Tuning a minibinder against 3-dehydroquinate dehydratase

The target is 3-dehydroquinate dehydratase from Alphaproteobacteria: MNDILVINGPNLNMFGKREPEIYGADTLADYEAKIDALCSELGKTCGFFQSNHEGELVTVIQNAVRAGTEDAARAIVINAAAYTHTSIAMRDALSLFLGPKIEVHVSNVMKREQFRHQSFISAVCDGIIVGLGVNSYLLAVRAANDLLDQS

The starting design is a helical minibinder of 93 residues: GLAQLKARLIAVHKAIYETAEYMSDNGLDDKPLFDEVVVFQKKYAKLIDRIRAHEFRGIGDEGELEAEARALIAEGEALLARLRTRLAELEAQ

In silico complex, binder last:
Amino acid sequence: MNDILVINGPNLNMFGKREPEIYGADTLADYEAKIDALCSELGKTCGFFQSNHEGELVTVIQNAVRAGTEDAARAIVINAAAYTHTSIAMRDALSLFLGPKIEVHVSNVMKREQFRHQSFISAVCDGIIVGLGVNSYLLAVRAANDLLDQS
Amino acid sequence: GLAQLKARLIAVHKAIYETAEYMSDNGLDDKPLFDEVVVFQKKYAKLIDRIRAHEFRGIGDEGELEAEARALIAEGEALLARLRTRLAELEAQ
Repeated sequence: MNDILVINGPNLNMFGKREPEIYGADTLADYEAKIDALCSELGKTCGFFQSNHEGELVTVIQNAVRAGTEDAARAIVINAAAYTHTSIAMRDALSLFLGPKIEVHVSNVMKREQFRHQSFISAVCDGIIVGLGVNSYLLAVRAANDLLDQS
Repeated sequence: GLAQLKARLIAVHKAIYETAEYMSDNGLDDKPLFDEVVVFQKKYAKLIDRIRAHEFRGIGDEGELEAEARALIAEGEALLARLRTRLAELEAQ
């Protein structure tokens, strides 16, 4: 069981390898190390999951709901990547999770092409943080930590 | 039935989005065509919400939703074909 589960969607395993102008030079592992260091500082455990496959993302979200299991989570920080704009299935899975949910993006999607502005994820999350690189995740972790401590 | 049409509509929308995203990520822009994608996305989001309201709450007429889904799928398939044709033209340059 993790206090905070960080979920990354398709192609995010390519951080540090593609489009460094947009996403910077840090790899996914570099992101995870920074996030894990912050979680440790806050006294929270963090888990990480990345997949290019919609079904695997749906399943990990469903497993996070199951209280009393090792796969359960108290809060979710999610970057659904392209599935942000397409996935009804991930939206449905997230709606079953009752803990804090925070959507993040490395880039500011609202500054990009208008066809990227539609999100099926945002409406089932408690907050959205975009455009701050790894700080989108770090701020989301701080927000999730505060929400967990208030409950 | 409506479930099968919903699945087809989702698949068509996903293909449209992925094609437009690929074109944009590779500098193969076509603003008028991308504007049509936005128009399709708005229709898609509204119809999906109505199909889901019917599925979970029984709201709306199933026959009307099926007809609307068939029409939007056809519109999407035509848009997808135009996107793919334009992509092929741009890559040939």

The site on the target includes the hydrophobic side chains of Ile88, Phe115 and Phe120, along with His85 and Thr86. It also holds charged residues: Arg112, Glu113 and Arg116 in one stretch, Arg91 and Asp92 in another. The binder meets this surface with its first two helices. Every structure and outcome here is a computational prediction, and none comes from an assay.

The first trial is A20E+V38F. The binder's Ala20, on helix 1, rests against target Phe115, while Val38, on helix 2, touches both Gln114 and Phe115. In this mutant, predicted binding is greatly diminished. No reliable bound arrangement emerges, so there are no new contacts to inspect. Two larger side chains, one charged, may crowd Phe115, but their effects cannot be separated.

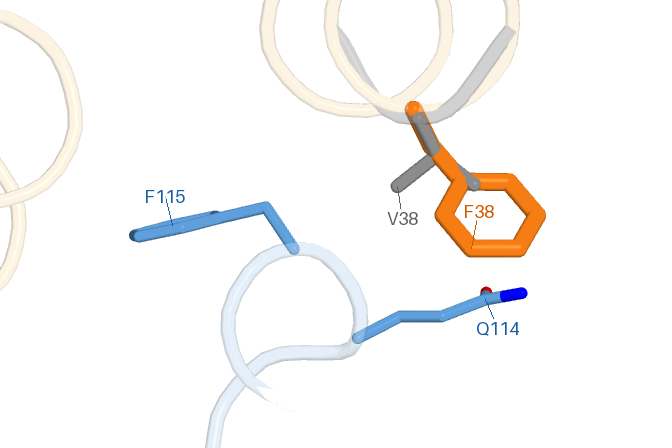
V38F laid onto the earlier design's pose beside target Gln114 and Phe115, with the old side chain gray, the new one orange and target residues blue. Throughout, dashed lines are the polar contacts of just the one model drawn; the discussion ignores those that don't recur across predictions.

E21F+R52V changes two binder residues that form salt bridges, Glu21 on helix 1 with target Arg116 and Arg52 on helix 2 with target Asp92. Introduce this pair and what you get is a steep decline in predicted binding. The binder's placement becomes uncertain, plausibly because neither hydrophobic replacement can offer those target charges a polar partner.

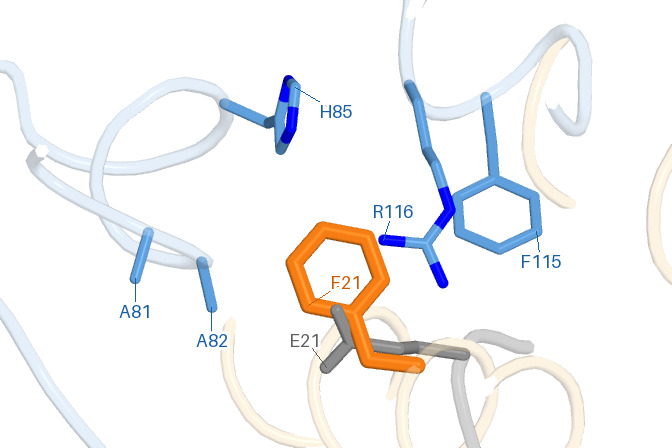
E21F with target His85, Phe115 and Arg116.

Next is K14W+E21G+A45S+I48M. On helix 1, Lys14 grazes target Glu54, Tyr83 and Thr86, and Glu21 pairs with Arg116. On helix 2, Ala45 meets target Phe120 and Ile48 meets Ile88. With these mutations, the binder is predicted to grip the target far worse. It finds no convincing pose. Glycine removes a charge and tends to loosen helices, though any of the four changes could contribute.

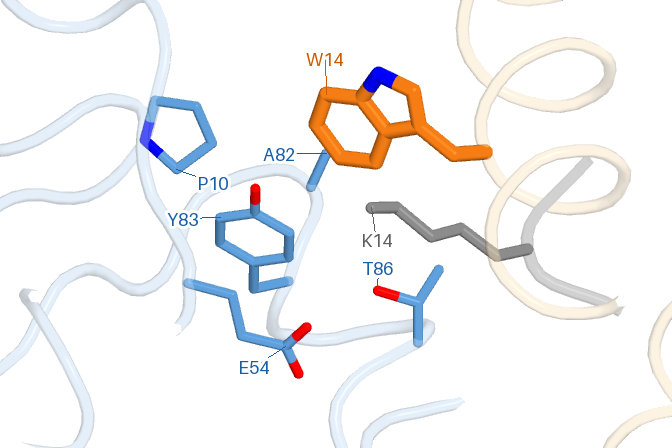
K14W with target Glu54, Tyr83 and Thr86.

Q41R+Y44W alters helix 2, where Gln41 lies against target Phe115 and hydrogen bonds to its backbone, and Tyr44 leans on target Phe120. The prediction is a large regression from the best design so far, which is still the starting sequence. The complex cannot be modelled with confidence. Arginine may fail to reproduce glutamine's hydrogen bond, or tryptophan may be too bulky.

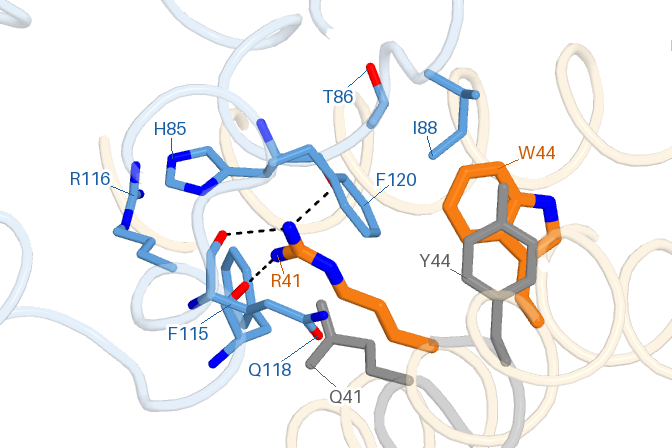
Q41R+Y44W with target Ile88, Phe115, Gln118 and Phe120.

Y17L replaces a helix 1 tyrosine that spans target His85, Thr86 and Phe115. Due to this mutation, the modelled interaction is undermined. Leu17 still reaches Thr86 and Phe115 but misses His85. Elsewhere on the binder, Glu21 trades its bridge to Arg116 for contact with Ala82 and Phe115, Ser24 leaves Phe115, and Lys14 gains a bridge to Glu54. The broad aromatic ring probably helps seat the helix in a way leucine cannot.

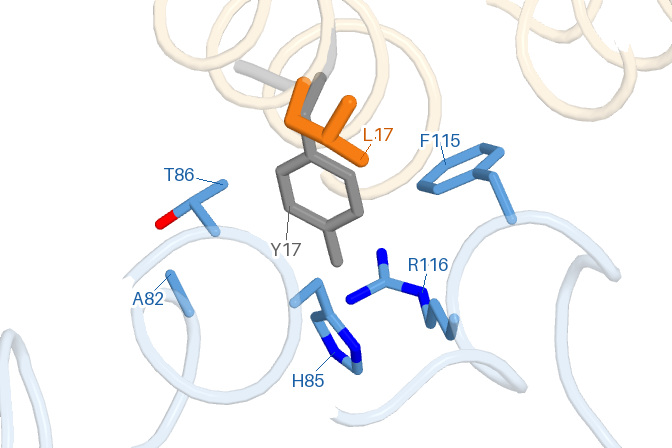
Y17L with target His85, Thr86 and Phe115.

In S24D+K46A, the helix 1 residue Ser24 starts out hydrogen bonded to target Glu113 and touching Phe115, while Lys46 on helix 2 has no lasting target contact. The prediction is that this pair favors complex formation, and it becomes the best design so far. Asp24 forms a salt bridge with target Arg116, which may outweigh sitting near the negative Glu113. The binder also gains a bridge from Lys31 to Glu113, and contacts from Phe34 to Glu113 and Val37 to Phe115. Ala46 stays off the target, making Asp24 the likelier cause, although neither mutation is tested alone.

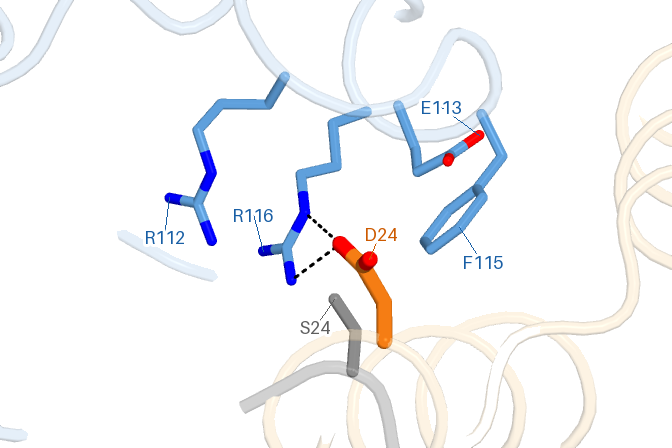
S24D with target Arg112, Glu113, Phe115 and Arg116.

On that new background, R52Q replaces the arginine that pairs with target Asp92. The mutant's predicted binding is enhanced, and the change is carried forward. Gln52 hydrogen bonds to both Arg91 and Asp92 of the target. A neutral amide can donate and accept hydrogen bonds, so it probably suits these adjacent opposite charges better than arginine, which complements only one.

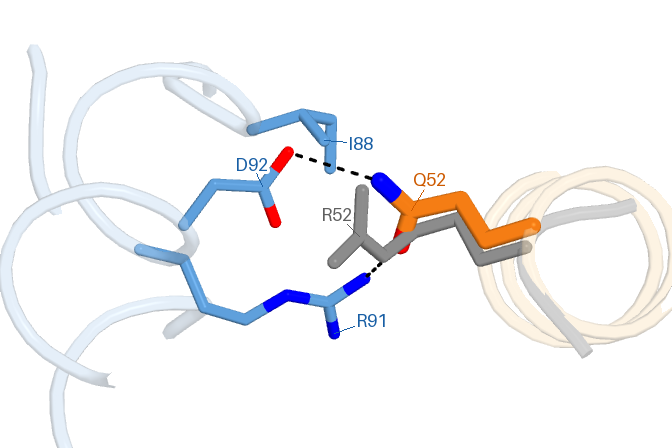
R52Q with target Ile88, Arg91 and Asp92.

A45L enlarges the helix 2 alanine that sits against target Phe120. Introduce it and the result is a sharp decline in computed binding. Leu45 touches target Gln118 as well as Phe120, so the contacts alone do not explain the drop. One reading is that the helix lies close to the target here, and leucine's bulk interferes with that fit.

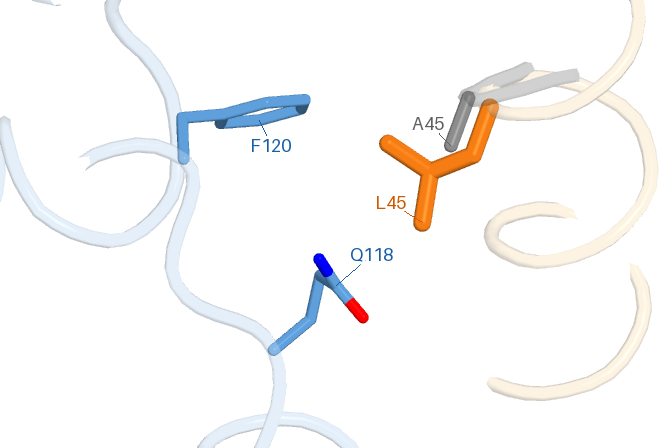
A45L with target Gln118 and Phe120.

K14A+V38F shortens the binder lysine that brushes target Glu54, Tyr83 and Thr86, and enlarges the valine beside Gln114 and Phe115. With this pair, the binder is expected to grip the target worse. Ala14 touches Thr86, Phe38 keeps the valine's partners, and binder Asp29 is no longer close to target Glu113. None of this obviously accounts for the loss. Both trials containing V38F lose ground, hinting that the ring fits poorly, but each includes another mutation.

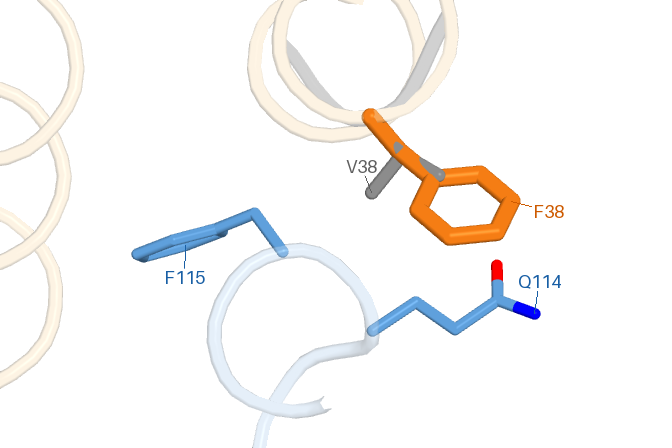
V38F with target Gln114 and Phe115.

R82K swaps one positive residue for another on binder helix 3, where Arg82 makes no sustained contact with the target. Predicted binding shows essentially no change from the best design so far, and the mutation is not kept. Lys82 also stays clear of the target, which probably explains the indifference.

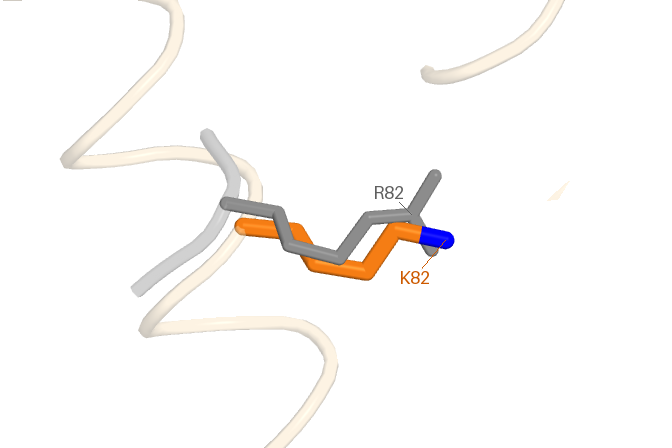
R82K, with no target residue close enough to draw.

E66M also lies on helix 3, replacing a glutamate that has no regular partner on the target. The modelled interaction is essentially undisturbed, and the design keeps Glu66. Methionine finds no partner either, so removing this charge appears to matter little to the interface.

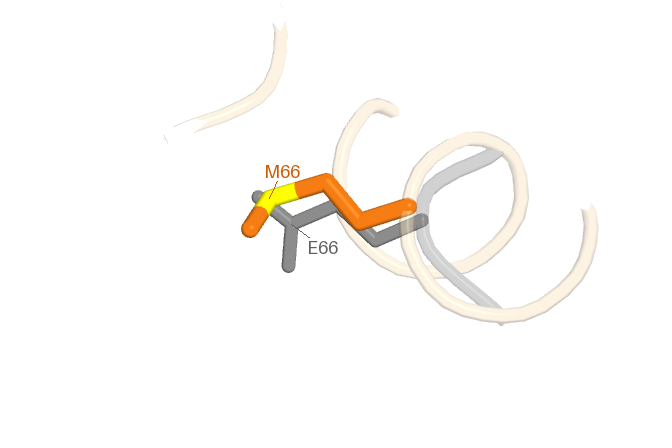
E66M, with no target residue within drawing range.

G27D+D29P+K42D+Y44H covers the loop after helix 1 and part of helix 2. The binder's Gly27 and Lys42 have no steady partners, Asp29 sits near the like charge of target Glu113, and Tyr44 touches target Phe120. This combination is predicted to favor complex formation, and all four mutations are carried forward. Asp27 and Pro29 make no lasting target contact, Asp42 skims Gln118, and His44 stays against Phe120. Binder Gln41 gains a backbone hydrogen bond to Gln118. Less repulsion, a stiffer loop or a smaller ring at position 44 could each help, and the trial does not distinguish among them.

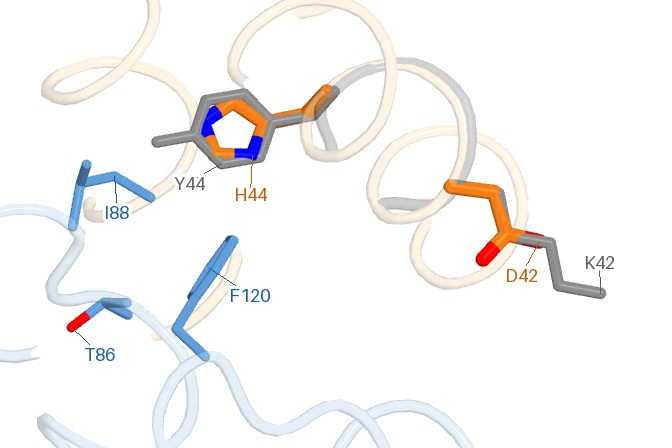
Y44H+K42D with target Thr86, Ile88 and Phe120.

D42Y+I48D changes two helix 2 residues, Asp42 at the fringe of target Gln118 and Ile48 against target Ile88. This mutant's computed binding is greatly diminished. Tyr42 only grazes Gln114. Asp48 still touches Ile88 and gains a salt bridge to Arg91, but binder His44 and Ala45 both lose Phe120, and His13 shifts from Thr86 to Phe120. A charge beside hydrophobic Ile88 may disturb the packing by more than the new bridge repays.

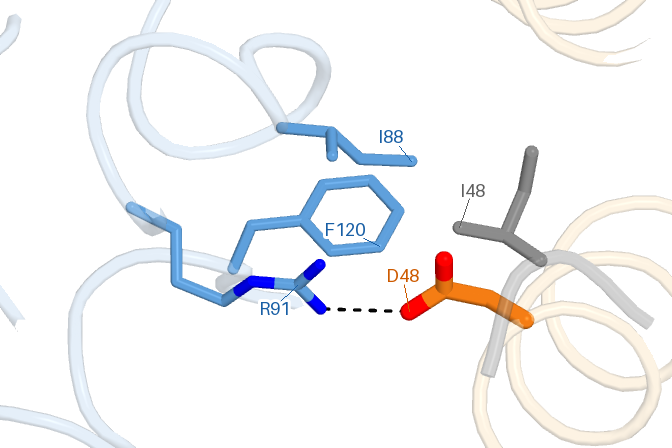
I48D with target Ile88, Arg91 and Phe120.

Y17L+A20I+D24L+Q41E changes four binder residues that all touch target Phe115. Tyr17 also covers His85 and Thr86, Asp24 lies by Glu113 and bridges to Arg116, and Gln41 hydrogen bonds with Phe115 and Gln118. Introduce all four and predicted binding falls steeply. No dependable pose remains. Y17L was unfavorable alone, and extra bulk at position 20 or disrupted polar contacts at 24 and 41 may compound it.

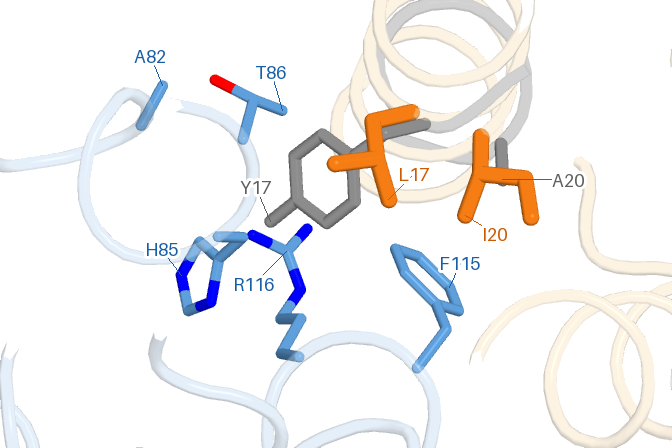
Y17L+A20I laid onto the earlier design's pose, with target His85, Thr86, Phe115 and Arg116.

Next comes K14T+Y17Q+E21L+F34N. Binder Lys14 now rests on target Thr86, Tyr17 spans His85, Thr86 and Phe115, Glu21 pairs with Arg116, and Phe34 on helix 2 lies against Glu113 and Phe115. With these mutations, the modelled binder grips the target far worse. Thr14 keeps Thr86, but Gln17 reaches only Thr86 and Asn34 only Phe115. Leu21 touches Phe115 and Arg116 without a salt bridge, and binder Lys31 loses its bridge to Glu113. The likely cost is the combined loss of aromatic surface and charge pairing.

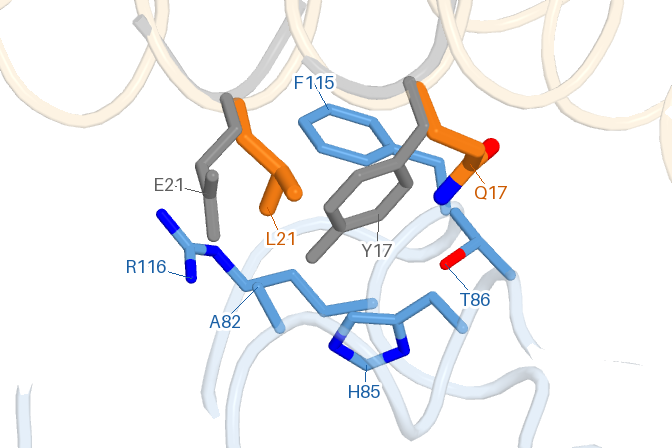
Y17Q+E21L with target His85, Thr86, Phe115 and Arg116.

K14E+K31Q+F34K+Q52I replaces the binder's Lys14 beside target Thr86, Lys31 paired with Glu113, Phe34 against Glu113 and Phe115, and Gln52 bonded to Arg91 and Asp92. The prediction is a large regression from the best design so far. Glu14 sits near the negative target Glu54, Gln31 hardly reaches Glu113, and Ile52 only brushes Ile88, Arg91 and Asp92. Lys34 keeps the phenylalanine's partners and bridges to Glu113, but that apparently cannot offset the added repulsion and the lost ring and hydrogen bonds.

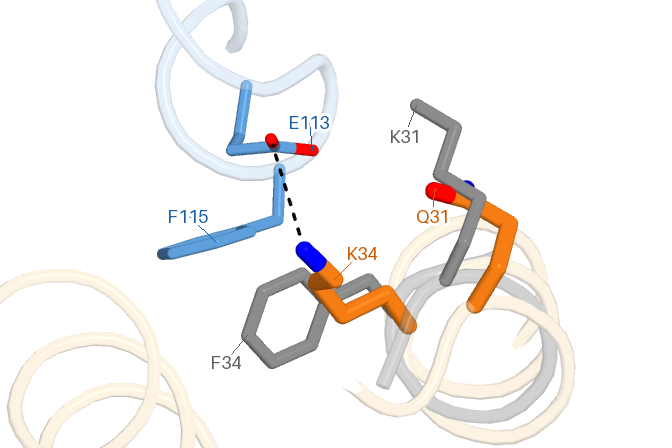
F34K+K31Q with target Glu113 and Phe115.

The best design overall carries S24D+G27D+D29P+K42D+Y44H+K46A+R52Q. It is predicted to bind far better than the start, with a confidently modelled interface.

Its sequence is: GLAQLKARLIAVHKAIYETAEYMDDNDLPDKPLFDEVVVFQDKHAALIDRIQAHEFRGIGDEGELEAEARALIAEGEALLARLRTRLAELEAQ

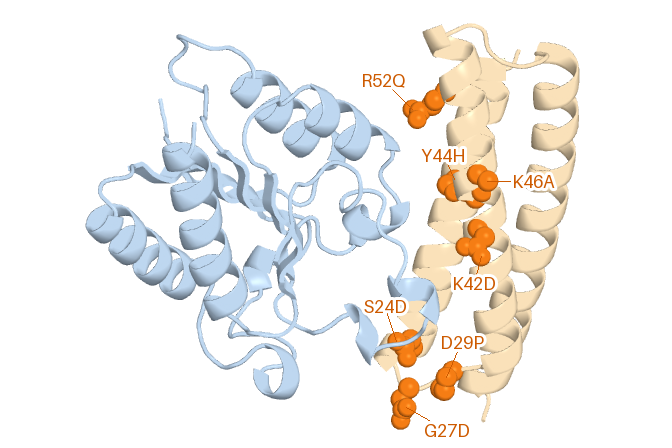
The whole final complex, with the target pale blue, the binder pale orange and side chains that differ from the start as orange spheres.

The predictions favor a binder that surrounds target Phe115, here with aromatic Tyr17 and Phe34, compact Ala20 and Val38, and a Gln41 that hydrogen bonds to the target backbone. Binder Ile10 and Ile48 cover target Ile88, His13 and Lys14 meet Thr86, and His44 and Ala45 lie against Phe120. Single mutations support tyrosine over leucine at position 17 and alanine over leucine at 45. The other packing preferences rest on combined mutations or on the modelled contacts alone.

Around that core, the predictions favor polar partners for the target's charges. Acidic binder residues at 21, 24 and 25 face Arg116, with Asp25 also reaching Arg112, while Lys31 pairs with target Glu113 and Asp49 with target Arg91. At position 52, a neutral glutamine serving both Arg91 and Asp92 is preferred to arginine. The changes to avoid appear to be added bulk at the small contact positions, loss of the aromatic rings beside Phe115, a charge against Ile88, and hydrophobic replacements for the polar partners, even when the design gains a new contact along the way.